# A two-helix minibinder against an Imm33 domain protein

The starting design was a 67-residue minibinder, two helices joined by a loop, with all three parts lying against the target. That target was an immunity protein Imm33 domain-containing protein from Pseudomonadota, or possibly one domain of it. All structures and binding effects here were computed, not measured.

Target sequence: MERAMWPFKKKSPPPADGDAKLAAFAPLVLASDQVMGPQRLPVCYAYRSKPNNPHDSGWIFQSGSETQAWLDANPPKICPMESFIRMDESLLDIVRAEVGSAWERDSAQSPWRRIEGFRRRD

Starting design: MTEEKLEEFNKLFEKLVKKLKKKYKKKIKKANKKGKKRKRRKRSPMSDVIRKIIRSVFNIVIDILLS

Structure prediction before any mutation:
Amino acid sequence: MERAMWPFKKKSPPPADGDAKLAAFAPLVLASDQVMGPQRLPVCYAYRSKPNNPHDSGWIFQSGSETQAWLDANPPKICPMESFIRMDESLLDIVRAEVGSAWERDSAQSPWRRIEGFRRRD
Amino acid sequence: MTEEKLEEFNKLFEKLVKKLKKKYKKKIKKANKKGKKRKRRKRSPMSDVIRKIIRSVFNIVIDILLS
């Protein structure tokens, strides 16, 4: 275990598990009950709206299995971004993406891909 | 931010979302009918009306609880 800081001529080593990367994000997302609730389905569909305050990342996380009717009846919950990234580090591949972007993957084991033509005007 | 604070946020958030959904019931119904006609793929985002309600309430909750 490293007990002393290195001399000033070099930066400290990065955190062992990437905690510094987690601290660089606005802390809150909106997440459907399918990814938050007892089913705990993986996030396979995500899109980013304009943040309205420093605590709001703008991200909306969904499983990808939700219908619009179900989403209408089951509003999302406010959740920490950190909780999602700790469970699924692949989210680091997308959470830096621009406002208005949308992303999907076929399964928790599939790569993320950008959705072209996502309706940002909505 | 603690789990207790998050639970407080979500309790108020849910309450206000229910109120606004009731207030805008006709607009939501109209948007859902239009969305059905234009269903594109299997993956569905929130409708524009619902997303606007959700985003507005989120901002209100943050203002109240984190001032």

The binder's first helix ran along the target's Pro75 to Pro80, placing Phe13 against target Leu30 and Ile78. In the connecting loop, Arg43 paired with target Glu104, Pro45 rested on a group of aromatic rings, and Met46 lay against target Ile60, Leu71 and Pro76. The second helix brought Ile54 and Phe58 to target Leu30, and Arg55 to target Asp56.

## The helix faces and the loop between them

Trial 1 changed Phe13 to Arg in the first helix and Phe58 to Leu in the second, and the variant was predicted to bind far worse than the start. Arg13 gave up the packing on target Leu30 and Ile78 for a hydrogen bond to the Pro76 backbone, bringing its charge close to target Lys77. Leu58 still touched target Asp56 and Ile78 but fell short of Leu28 and Leu30. A charge on this hydrophobic patch was plausibly costly, though the two mutations were not separated.

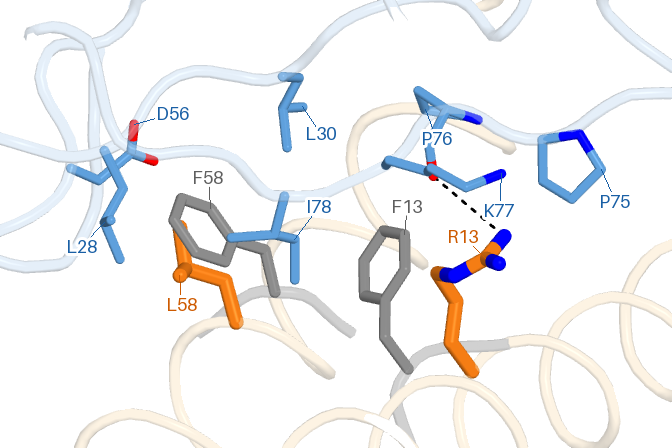
Phe13 to Arg and Phe58 to Leu near target Leu30, Lys77 and Ile78, with old side chains gray, new ones orange and target residues blue. Here and below, any dashes link polar atoms that lie close in one sampled model; a bond that most other predictions lack is treated as absent in the text.

Trial 2 made Asn10 to Phe in the first helix, with Asp48 to Lys and Arg55 to Pro in the second. Predicted binding was greatly reduced. The variant could not be placed reliably, leaving only the old contacts to reason from. Asn10 had hydrogen bonded to the backbone of target Ile78, and Arg55 had formed a salt bridge with target Asp56, while Asp48 had no regular partner. Neither interaction was open to the new side chains, and proline may also have disrupted the helix.

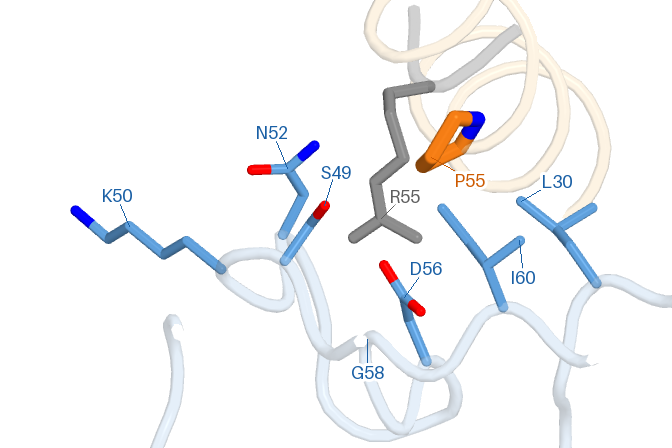
Arg55 to Pro, superimposed on the earlier pose, near target Ser49, Lys50 and Asp56.

Trial 3 combined Arg38 to Pro, late in the first helix, with Met46 to Arg and Ser47 to Pro in the loop. The predicted effect was negative. The binder shifted, Arg46 found nothing to replace methionine's hydrophobic contacts, and position 47 moved from target Gln68 to Arg121. Pro38 removed a positive charge from beside target Arg119, but any relief was outweighed, perhaps by the loss of the loop's nonpolar anchor.

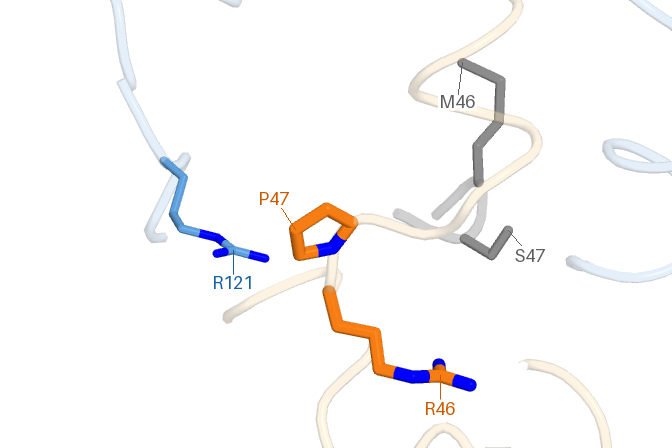
Met46 to Arg and Ser47 to Pro with target Arg121, the old binder superimposed on the new pose.

Trial 4 exchanged basic residues: Lys22 to Arg in the first helix, Lys42 to Arg in the loop, and Arg55 to Lys. Predicted binding was essentially unchanged, and the start remained the running best. Neither new arginine held on to the target. Lys55 kept the salt bridge to target Asp56 and the hydrogen bond to the Lys50 backbone, suggesting that either long, positive side chain could serve there.

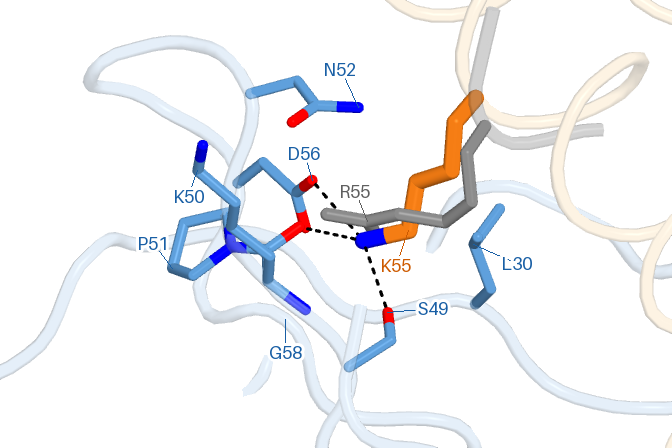
Arg55 to Lys among target Leu30, Ser49, Lys50 and Asp56.

Trial 5 introduced Pro45 to Glu and Met46 to Trp in the loop, together with Phe58 to Leu. This design was predicted to bind better and became the running best. Glu45 preserved proline's packing on target Tyr45, Tyr47 and Phe118, adding a hydrogen bond to Tyr45 and another, through its backbone, to Gln68. Trp46 lost a backbone hydrogen bond to target Tyr47 but covered methionine's hydrophobic site and reached Leu30 as well.

Nearby, binder Ser47 gained hydrogen bonds to target Asp72, while the smaller Leu58 let go of only target Leu28. A better-fitting loop was a reasonable explanation, although no mutation was isolated. The tolerance of Leu58 here also pointed toward Arg13 as the main liability in trial 1.

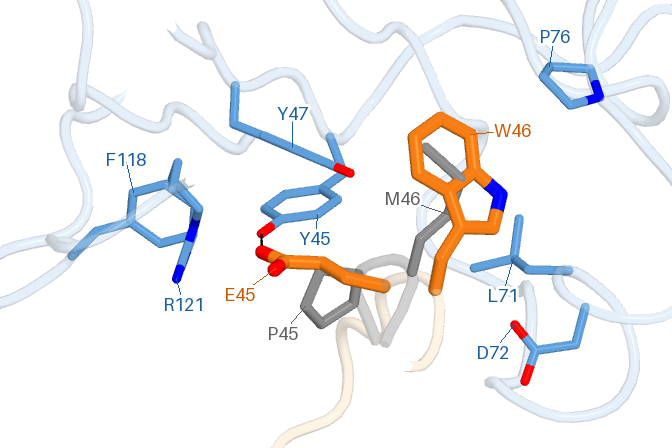
Pro45 to Glu and Met46 to Trp beside target Tyr45, Tyr47, Leu71, Pro76 and Phe118.

## The loop serines and the surface around target Pro76

In trial 6, Phe13 to Ala came with two loop mutations, Ser44 to Asn and Ser47 to Arg. The predicted effect was strongly negative. No dependable pose emerged. In the running best, Phe13 had covered target Leu30, Pro76 and Ile78, Ser44 had hydrogen bonded to target Gln62 and Glu66, and Ser47 to target Asp72. Alanine would have supplied little of that packing, and the larger loop residues may have been hard to accommodate.

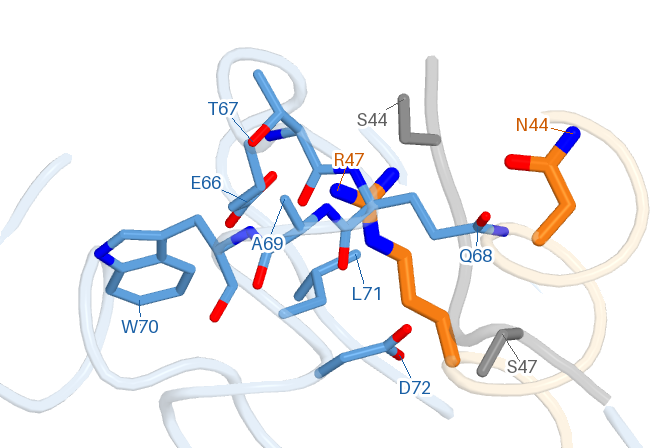
Ser47 to Arg and Ser44 to Asn, overlaid on the earlier pose, near target Glu66, Gln68 and Asp72.

Trial 7 repeated Ser44 to Asn and Ser47 to Arg, this time with Phe13 to Ile. It too was predicted to bind far worse than the running best, and its placement was again uncertain. A larger hydrophobic residue than alanine thus brought no rescue. That cast suspicion on the shared loop mutations, although branched isoleucine might itself have been a poor substitute for the ring.

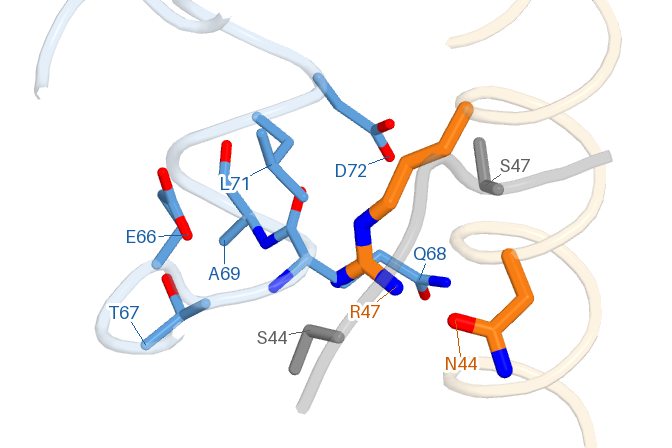
Ser44 to Asn and Ser47 to Arg, overlaid on the earlier pose, beside target Thr67, Gln68 and Asp72.

Trial 8 altered neighbors in the second helix, Ile54 to Met and Arg55 to Asn, and predicted binding was reduced. Met54 kept the contact with target Pro76 and extended to Leu30, which binder Trp46 no longer touched. The short, neutral Asn55 only grazed the surface, losing arginine's bonds to target Asp56 and Lys50. Either the rearranged packing or the lost polar contacts could have contributed.

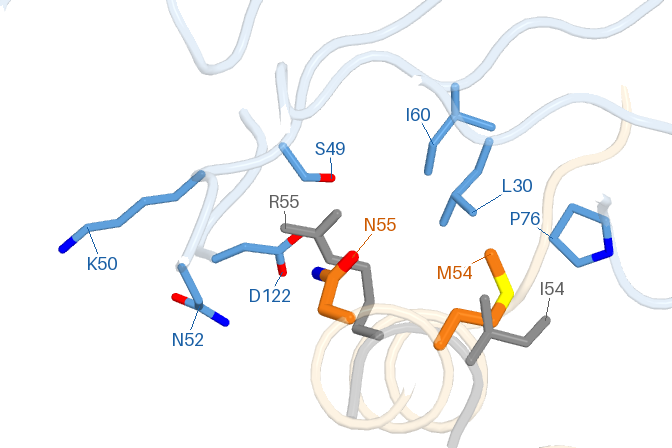
Arg55 to Asn and Ile54 to Met near target Leu30, Ser49, Lys50 and Pro76.

## The rim around target Glu104 and Asp56

Trial 9 paired Phe9 to Met in the first helix with Arg43 to Tyr in the loop. Predicted binding was improved, and both mutations were carried forward in the running best. Met9 touched target Ile78 as phenylalanine had. Tyr43 replaced the salt bridge to target Glu104 with a hydrogen bond and spread its ring over Tyr45, Gly64, Glu104 and Ile115, while binder Lys42 took over the salt bridge. The loop seemed to have gained packing without sacrificing an ion pair, though Met9 may have helped too.

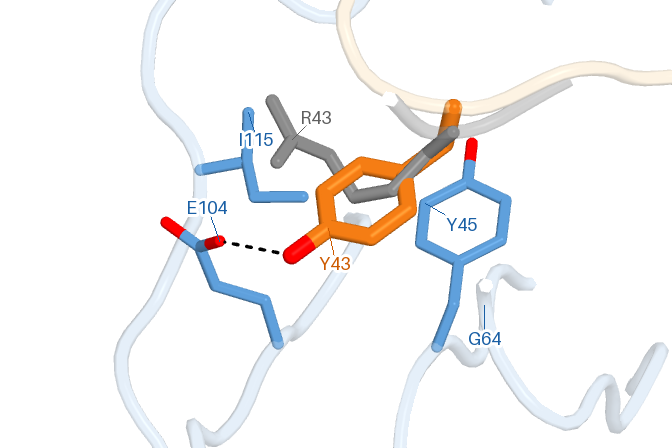
Arg43 to Tyr with target Tyr45, Gly64, Glu104 and Ile115.

Trial 10 made Asn32 to Asp and Lys39 to Asn in the first helix, along with Arg55 to Lys. The predicted effect was about neutral. Asn32 had only brushed target Asp72, and putting a like charge there carried no evident net cost. Position 39 stayed clear of the target, and Lys55 again preserved the salt bridge to target Asp56.

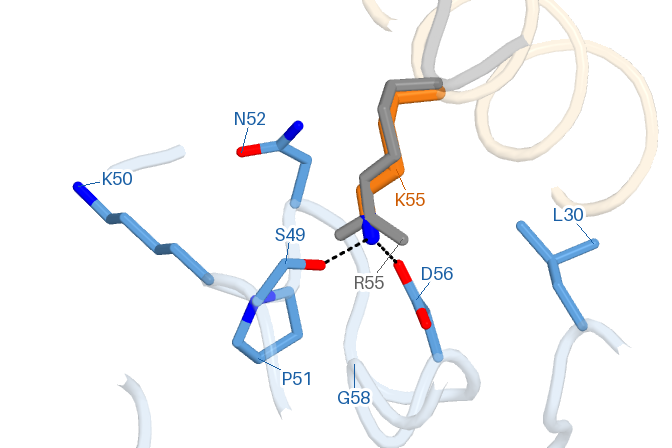
Arg55 to Lys beside target Ser49, Lys50 and Asp56.

With Glu45 to Asp, Asp48 to Asn and Arg55 to His, trial 11 was predicted to bind about as well as the running best. Asp45 kept the hydrogen bond to target Tyr45 and traded packing on Tyr47 and Phe118 for a salt bridge with Arg120, which binder Asn48 just reached. His55 made only glancing contacts. The salt bridge to target Asp56 was therefore apparently dispensable, at least alongside this new ion pair, so its loss alone may not have explained trial 8.

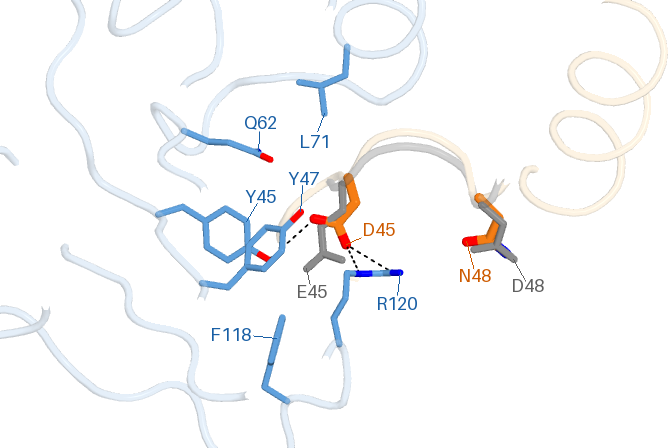
Glu45 to Asp and Asp48 to Asn near target Tyr45, Tyr47, Phe118 and Arg120.

Trial 12 changed Lys42 to Arg and Ser44 to Lys in the loop, leaving predicted binding much the same. Arg42 dropped the salt bridge to target Glu104, and binder Tyr43 lost its hydrogen bond to that residue and some packing. Lys44 kept the backbone hydrogen bond to target Gln62 but turned from Thr67 and Gln68 toward Tyr45 and Gly64. Its long side chain may have compensated by covering the surface that binder Tyr43 had left.

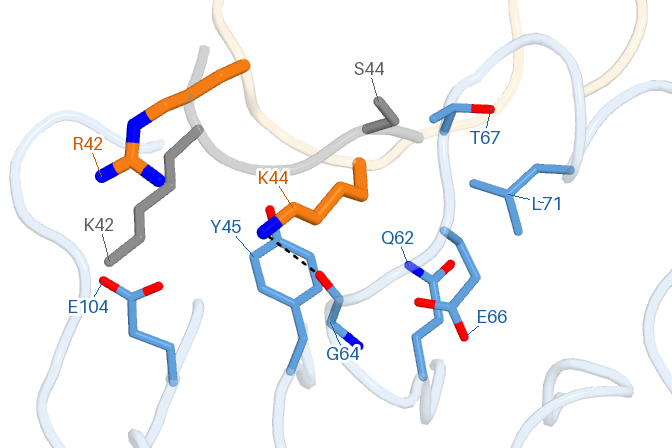
Ser44 to Lys and Lys42 to Arg with target Tyr45, Gln62, Gly64 and Glu104.

## The hydrophobic patch and its polar borders

Trial 13 placed three mutations in the first helix: Phe13 to Tyr, Lys21 to Arg and Arg38 to His. Predicted binding hardly moved. Tyr13 retained the ring contacts with target Leu30, Pro76 and Ile78 and added a hydrogen bond to the Pro76 backbone. Arg21 still bonded to the backbone of target Asp72 and now also leaned on Pro75, while position 38 remained unengaged. The extra hydrogen bond may only have repaid the cost of taking a hydroxyl out of water.

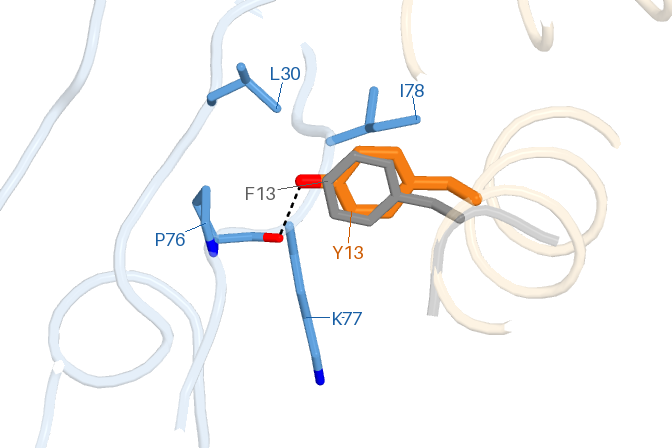
Phe13 to Tyr beside target Leu30, Pro76, Lys77 and Ile78.

Trial 14 brought together Ser44 to Lys and Arg55 to Lys, with a roughly neutral predicted effect. Lys44 again moved onto target Tyr45 and Gly64, and Lys55 held target Asp56. Binder Lys42 lost its salt bridge to target Glu104 while binder Glu45 gained one to target Arg120, suggesting that the loop had several comparable ways to pair its charges.

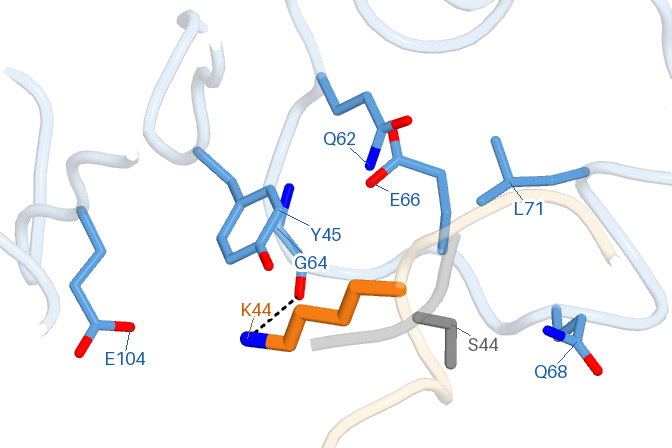
Ser44 to Lys near target Tyr45, Gln62, Gly64 and Glu104.

For trial 15, the mutations were Trp46 to Phe, Ile54 to Leu and Arg55 to Lys, and predicted binding was effectively unchanged. Phe46 stayed on target Ile60, Leu71 and Pro76, gave up Leu30 and recovered the backbone hydrogen bond to Tyr47. Leu54 picked up target Leu30, and Lys55 maintained its salt bridge. The same hydrophobic surface remained covered, which may be why the smaller ring sufficed.

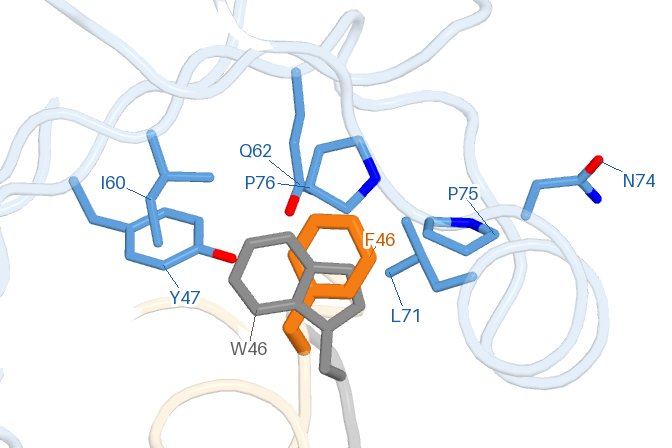
Trp46 to Phe among target Tyr47, Ile60, Leu71 and Pro76.

Trial 16 combined Ser47 to Lys in the loop with Asn59 to Tyr in the second helix, and the variant was predicted to bind worse. Tyr59 packed and hydrogen bonded around target Asn52 and Asp56, whereas asparagine had only skimmed the surface. However, Lys47 lost serine's hydrogen bonds to target Asp72, the binder shifted, and its Lys42 parted from target Glu104. As in trials 6 and 7, a long, positive residue at position 47 may have unsettled the loop, although Tyr59 could also have driven the shift.

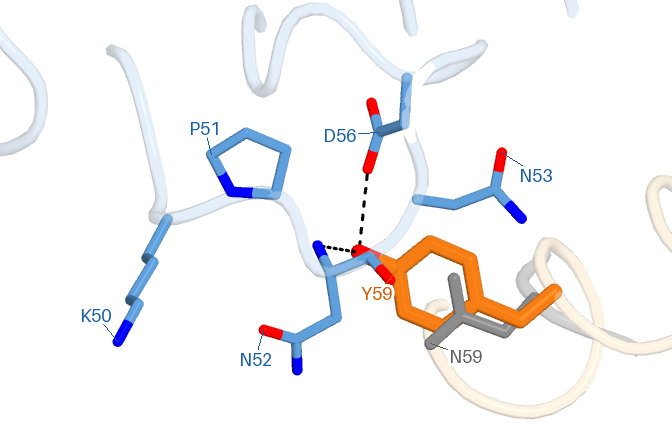
Asn59 to Tyr beside target Asn52, Asn53 and Asp56.

Trial 17 changed Phe13 to Leu and Ser47 to Val, and the predicted effect was close to neutral. Leu13 kept only target Ile78 among the ring's partners. Val47 lost the hydrogen bonds to target Asp72 and lightly met Gln68, while binder Trp46 exchanged target Leu30 for Ser32 and Gln62. The contacts did not readily explain this tolerance, but it suggested that compactness at position 47 mattered more than hydrogen bonding.

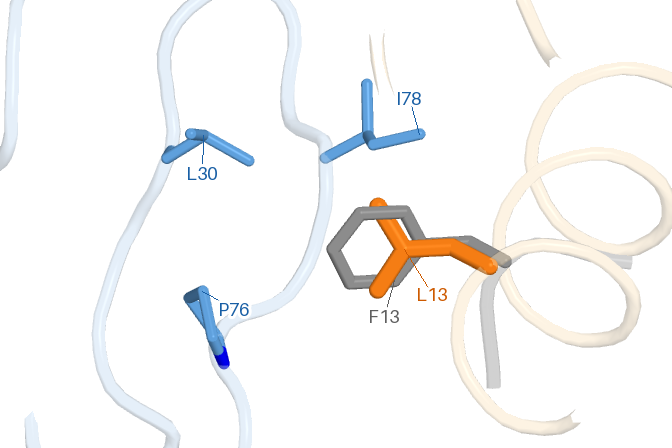
Phe13 to Leu with target Leu30, Pro76 and Ile78.

## The interface as a whole

The overall best was the design from trial 9, carrying Phe9 to Met, Arg43 to Tyr, Pro45 to Glu, Met46 to Trp and Phe58 to Leu. It was predicted to bind better than the start, and its interface was modelled with confidence.

Final design: MTEEKLEEMNKLFEKLVKKLKKKYKKKIKKANKKGKKRKRRKYSEWSDVIRKIIRSVLNIVIDILLS

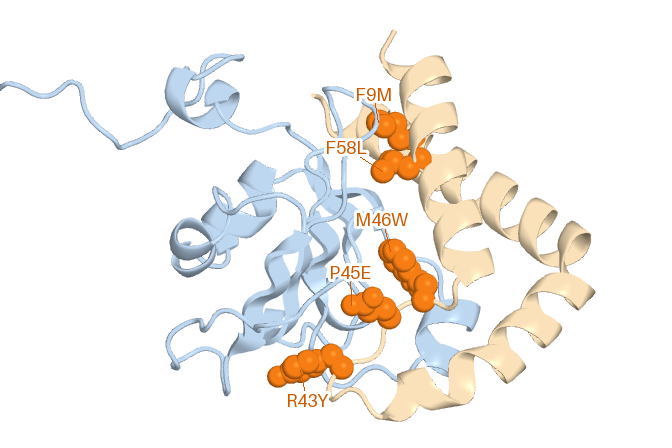
The final complex, with the target pale blue, the binder pale orange and side chains that differ from the start as orange spheres.

The predictions favored nonpolar cover over the target's Leu30, Ile60, Leu71, Pro76 and Ile78. On the binder, that meant Phe, Tyr or Leu at position 13, Trp or Phe at 46, and Ile or Leu at 54, with Leu sufficient at 58. In the loop they favored Tyr43 against target Glu104 and Ile115, an acidic residue at 45 beside target Tyr45, Ser or Lys at 44, and a compact Ser or Val at 47. Arg or Lys at binder position 55 paired with target Asp56, though His was tolerated in one combination.

The predictions went against designs with arginine at the hydrophobic positions 13 or 46, with Arg, Lys or Pro at 47, or with proline in a helix, and against the pairing of Met54 with Asn55. Since every trial changed several residues, these preferences were inferred from combinations. Overall, the favored binder kept the hydrophobic patch covered and fitted its loop closely to the neighboring aromatic and polar surface.